Side-chain swaps in a minibinder against an Endozoicomonas HPr family protein

The target was an HPr family phosphocarrier protein from an unclassified Endozoicomonas, possibly a single domain of it. Its site consisted mainly of helices and loops, with nonpolar side chains among polar and charged ones. No experiment was performed, so all structures and effects on binding are computed predictions.

Target sequence: MLTLNLSNIFLNQSAENKLEVIELIGQKMVEAGYTAEAYTLGLKMREAISSTFLGNGIAIPHGTPNTRDAVIKTGVVILQFPRGVDWGDGEKVYMAVGIAACSNEHLQILRGLTRMLGNDELCSTLAKTENPQDVIDAINSPSREPELISEQRVPERVDSNSPFALKAMASGSVCPAPEKGMLSRVFTIFNSNGMHARPGKVFVSTIKPFESRIEVRNPDKSGAFINGKSLMKLLSLGITRGTTIEVKASGPDAQEAMDALEQAISEGLAE

Starting binder, 75 residues: MTPSKQAQLMLREFKSERVRLQVLQIYMLVPGAPDAEYDEAERRALETGRRVLSPEQYERFKRGTRELVRLARAQ

Structure prediction before any mutation:
Amino acid sequence: MLTLNLSNIFLNQSAENKLEVIELIGQKMVEAGYTAEAYTLGLKMREAISSTFLGNGIAIPHGTPNTRDAVIKTGVVILQFPRGVDWGDGEKVYMAVGIAACSNEHLQILRGLTRMLGNDELCSTLAKTENPQDVIDAINSPSREPELISEQRVPERVDSNSPFALKAMASGSVCPAPEKGMLSRVFTIFNSNGMHARPGKVFVSTIKPFESRIEVRNPDKSGAFINGKSLMKLLSLGITRGTTIEVKASGPDAQEAMDALEQAISEGLAE
Amino acid sequence: MTPSKQAQLMLREFKSERVRLQVLQIYMLVPGAPDAEYDEAERRALETGRRVLSPEQYERFKRGTRELVRLARAQ
């Protein structure tokens, strides 16, 4: 069973809307070392495609299938919203369980949530609890006696005012390491007509001198990576004003290529 | 056991049709699975959604399910 720890549970949070919840989950996942920043785009895409609301005030934000390679380590981030967050269709979320998984560990996590989903009183209690251990106990509680699980955690009765001592206790599965020399960054394109021929030529000419392989995707479309040094492929991505793209750079000068690209984009790709 | 068969066994644990919809969208869309598994996952999700969702909700759910299947296949 996937083991949760206290550093992944954030009680008494507030958010104006679903998008803020998702952005906060993405931030917490990056800070916890579970994902690269690009996974946050996957969280947004997945929720926009179809709601992750499970019922009983619980949602399970997670990424699209095509953002799995942004997961560094399998992990869960749990945010509690005692005042509730509107989730659409008249539903409110009091607990958002953010999921990053390298493989099919989603199934193990959902099995752990089953007891919560079938117990209205427990869900109501967890929506208001001030003790993050209550959340852990609810998710990790098997059909067997909870005492065995709690007893094995007693040495972990770490001082609750030492939040970062708990991050060493994270036990999620570790994804395969990224390729050596690989970097990933996201950029938002603000050119008024998007990535059309002129800014596309500047983009390509900026990165073409570097030895590194540069790949680009538009998560709002197919999400497939294409050769960023190919103008034809770059233009095919359908990048419009306000599109956030993901760029991967692999090779000996990947950092330099990425820095040059960031500068060119910040200068408006000659527009 | 394939991840799709594992997810199908988990469906038996859930009585709520709404939870079953989420299991079908999340856990049956394993990247790299055979086309037949994607077809079956989509079929089950749409059948369940038609029973549980309003017509307006169902149309959104149907589009979402098809998009998720497309993304999983492209991996």

The starting binder served as the first working design. Model output for Q22Y, in its first helix, indicated essentially unaltered binding. Gln22 had hydrogen-bonded to the backbone of target Ser51 and rested against target Thr52 and Leu54, whereas tyrosine only grazed target Glu151. The binder shifted, and new hydrogen bonds to target Ser143 and Glu145 may have compensated. The swap was not kept.

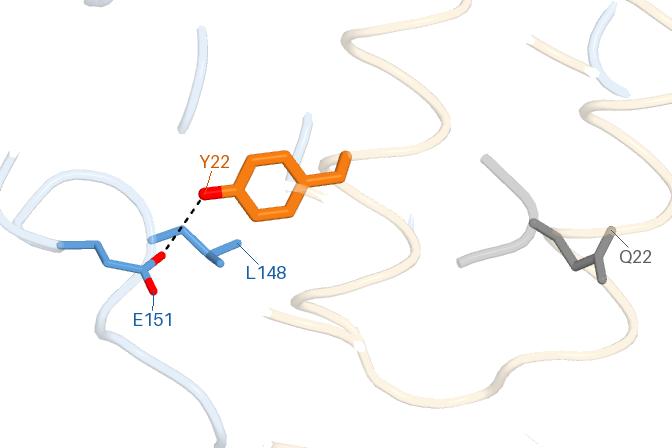
Q22Y near target Leu148 and Glu151, with the old binder overlaid on the new pose (old side chain gray, new orange, target blue). Only one of the repeated predictions is pictured each time, with dashes for its possible hydrogen bonds; some don't hold up in repeat predictions, and the text doesn't count them.

With E13K, predicted binding held steady. Glu13, in the first helix, had formed a salt bridge with target Arg111; lysine found no stable partner in the shifted pose. That bridge therefore seemed dispensable, and the working design stayed unchanged.

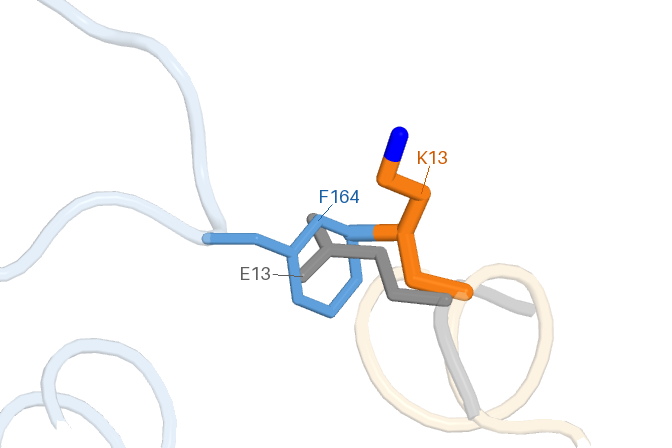
E13K and target Phe164, with the old binder overlaid on the new pose.

Y27H, also in the first helix, lowered the predicted affinity and was discarded. Tyrosine had only brushed target Leu107, while histidine packed against it as the pose moved. This closer contact did not explain the decline.

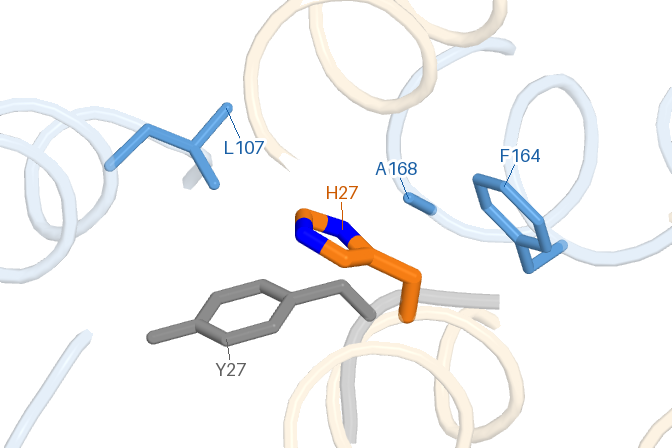
Y27H with target Leu107, Phe164 and Ala168, the old binder overlaid on the new pose.

The model reported improved binding for A7V. Near the start of the first helix, valine packed against target Leu107, which alanine had scarcely reached. The binder also shifted, bringing its Arg18 onto target Phe53. Better coverage of nonpolar surface plausibly accounted for the gain, and this variant became the working design.

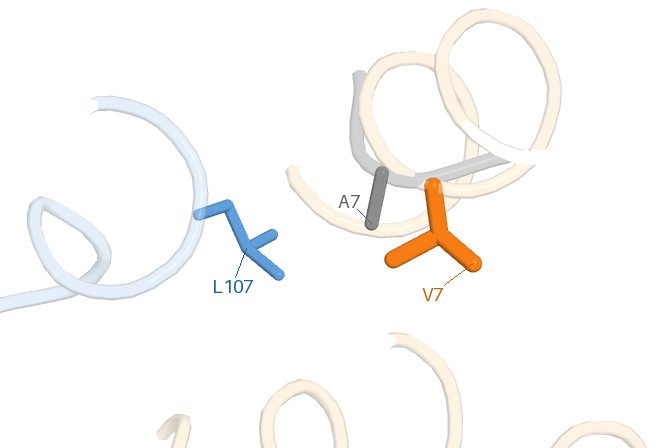
A7V beside target Leu107, with the old binder overlaid on the new pose.

With R60D, modelled binding weakened. Arg60, in the third helix, had formed a salt bridge with target Asp89; aspartate made only glancing contact with target Ile49. Replacing an attractive charge with one that repels Asp89 was the likely cost, and arginine was retained.

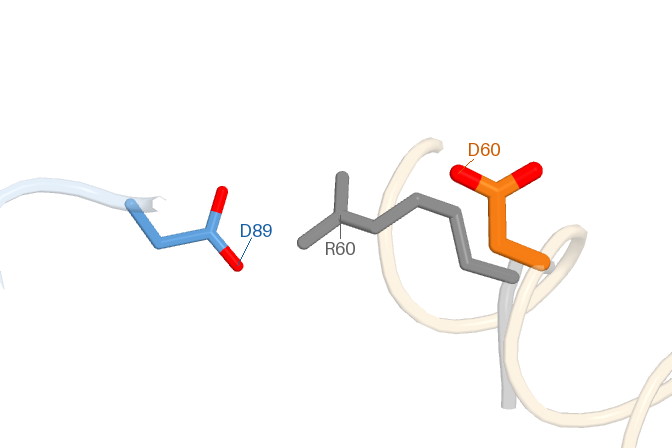
R60D and target Asp89.

For E13I+L29W, predicted affinity was neither raised nor lowered appreciably. Isoleucine gave up the salt bridge to target Arg111. Leu29, late in the first helix, had touched target Thr64, Pro65 and His106 and made a backbone hydrogen bond to target Arg68; tryptophan kept only the His106 contact. Binder Arg18 also left target Phe53 and Leu54 as the pose shifted. These losses did not explain the level outcome, and neither swap was kept.

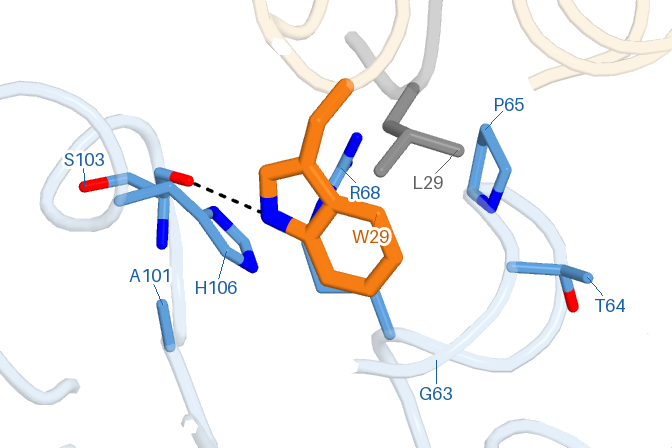
L29W amid target Thr64, Pro65, Arg68 and His106.

Model output for R18A showed little change in binding. Arg18, in the first helix, had lain against target Phe53 and Leu54 and paired with target Glu91. The binder adopted a different pose, in which alanine touched target Leu148 and its backbone hydrogen-bonded to target Glu145. This rearrangement made the arginine's own contribution hard to judge, and Arg18 stayed.

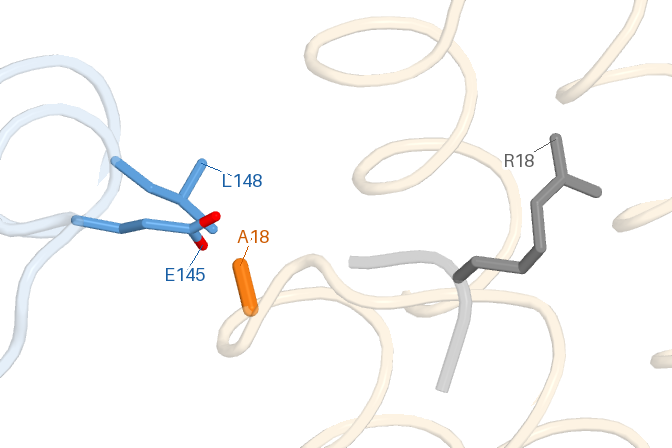
R18A with target Glu145 and Leu148, the old binder overlaid on the new pose.

With V19A, predicted binding improved. Both valine and alanine at this first-helix position only skimmed target Leu54 and Leu117. Elsewhere, binder Phe14 gained contact with target Leu110, and binder Leu29 with target His62. The smaller side chain may have let the helix settle more closely, and V19A joined A7V in the working design.

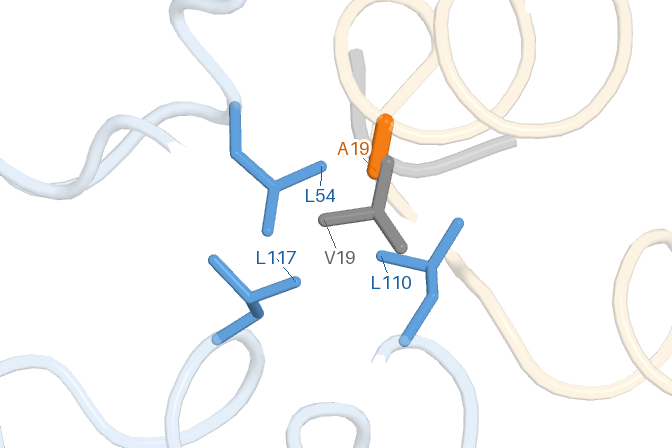
V19A near target Leu54, Leu110 and Leu117.

Q22A+Q57R lowered the computed affinity sharply and was dropped. Ala22 lost glutamine's hydrogen bond to target Ser51 and its packing on target Thr52 and Ile60, barely reaching target Leu54. In the third helix, Arg57 kept glutamine's contact with target Asp89 and added a hydrogen bond to its backbone. The pose shifted, breaking contacts with target Asn104, His106 and Leu107. The local losses pointed to position 22, but the two swaps were not separated.

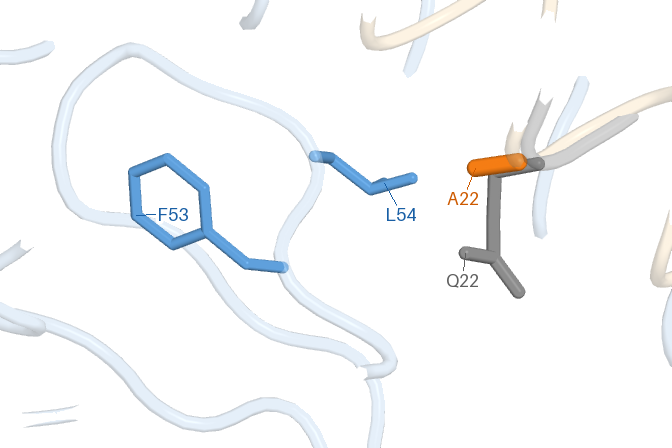
Q22A with target Phe53 and Leu54, the old binder overlaid on the new pose.

The model returned about the same binding for F14W. Phe14, in the first helix, had packed against target Leu110, Thr114 and Leu117. Tryptophan preserved these contacts, reached target Leu54 and hydrogen-bonded to Thr114. However, the pose moved and binder Val23 lost target Leu110, perhaps cancelling the benefit. Phenylalanine remained.

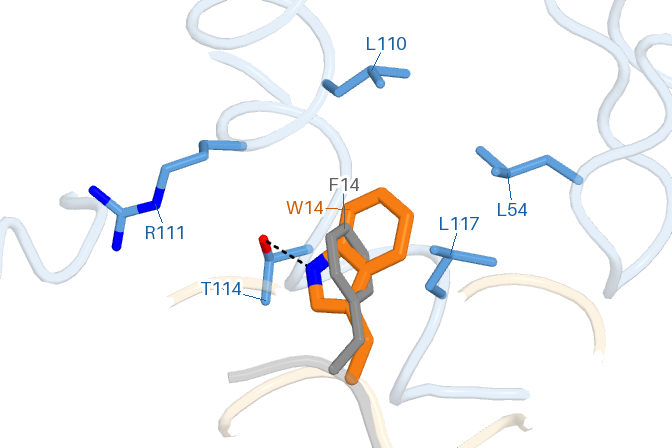
F14W among target Leu54, Leu110, Thr114 and Leu117.

With L68R, predicted binding weakened greatly, and the swap was rejected. Binder Leu68, in the third helix, had rested on target Arg46 and Ile49. The variant could not be placed reliably, so its contacts were unknown. A positive charge beside Arg46, replacing nonpolar packing, was a plausible cause.

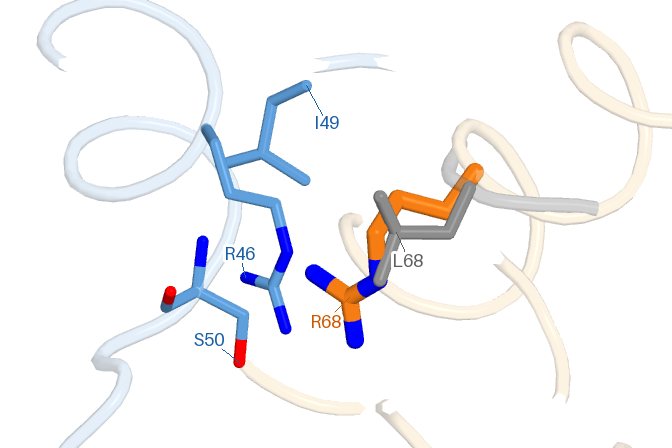
L68R laid onto the earlier pose, beside target Arg46, Ile49 and Ser50.

Q22N lowered the modelled affinity substantially and was not adopted. Asparagine, one methylene shorter, hydrogen-bonded to the backbone of target Phe53 instead of Ser51 and kept target Leu54 but lost Thr52 and Ile60. The shifted binder also lost packing on target Leu107 and Leu110. Glutamine's reach appeared to suit this pose, although the earlier tyrosine variant suggested that a repositioned binder could compensate for its absence.

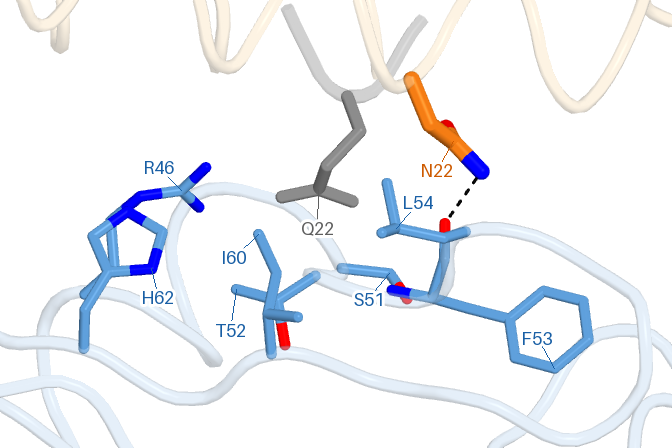
Q22N among target Ser51, Thr52, Phe53, Leu54 and Ile60.

Model output for Q6R+L71I indicated impaired binding. In the first helix, Arg6 lost the contact that glutamine had made with target Leu107. In the third, Ile71 touched target Pro65 and Asn66, where leucine had touched Thr64 and Pro65. The pose shifted, gaining packing on target Arg111 but losing contacts with Asn104, Leu107 and Leu110. Neither swap could be blamed alone, and both were discarded.

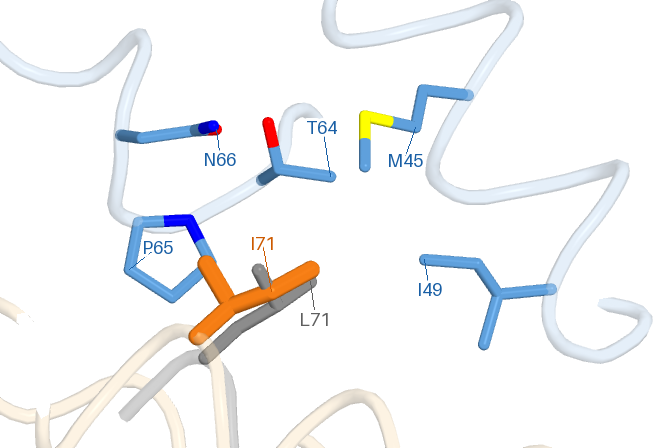
L71I near target Thr64, Pro65 and Asn66.

With Q25R+P31G, predicted binding improved, and both swaps were kept. Arg25, in the first helix, preserved glutamine's hydrogen bond to target Ser50, despite lying near the like charge of target Arg46. At the helix's end, glycine gave up proline's contact with target Arg68. The binder shifted, so that its Arg20 and Gln22 gained hydrogen bonds to the backbones of target Leu148 and Phe53, respectively, while its Pro3, Gln6 and Val7 left the surface. This repositioning may explain the gain, which could not be assigned to either swap.

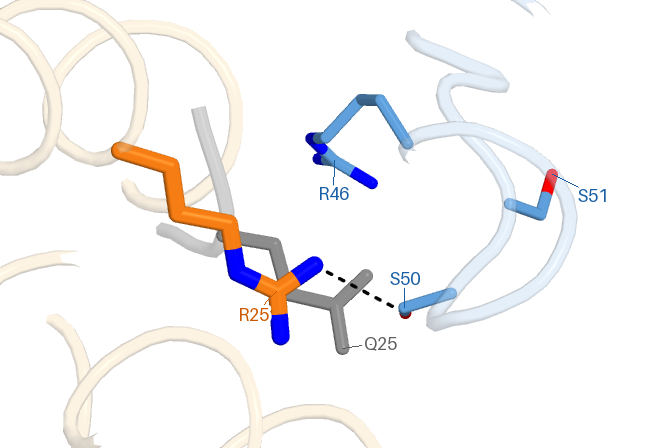
Q25R with target Arg46, Ser50 and Ser51, the old binder overlaid on the new pose.

The best design overall carried A7V+V19A+Q25R+P31G. It was predicted to bind far better than the starting binder, with a confidently modelled interface.

Final sequence: MTPSKQVQLMLREFKSERARLQVLRIYMLVGGAPDAEYDEAERRALETGRRVLSPEQYERFKRGTRELVRLARAQ

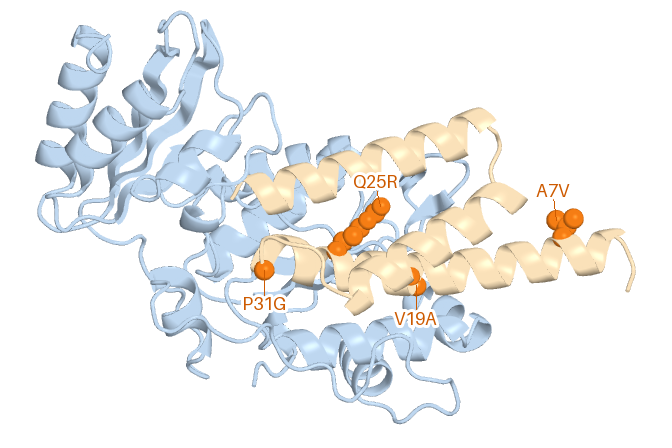
The final complex, with the target pale blue, the binder pale orange and the side chains that differ from the start as orange spheres.

The predictions favored a first helix with glutamine at position 22, bonding to the backbone of target Ser51 and Phe53, and a small residue at 19. From the third helix, they favored arginine at 60 opposite target Asp89 and leucine at 68 against target Arg46 and Ile49. Tyrosine was preferred to histidine at 27, ultimately touching target Asn104, Leu107 and Arg153. Valine at 7 helped when introduced, although its contact later disappeared, and Arg25 and Gly31 were supported only as a pair.

The final model also placed nonpolar binder residues 23, 24 and 26 over target Leu110, Ile149 and His62, and paired binder Asp35 and Glu37 with target Arg153, though none of these positions was varied. Extra bulk at 14 brought no clear predicted gain. The predictions argued against shortening Gln22, placing an acid at 60 or putting a positive charge at 68.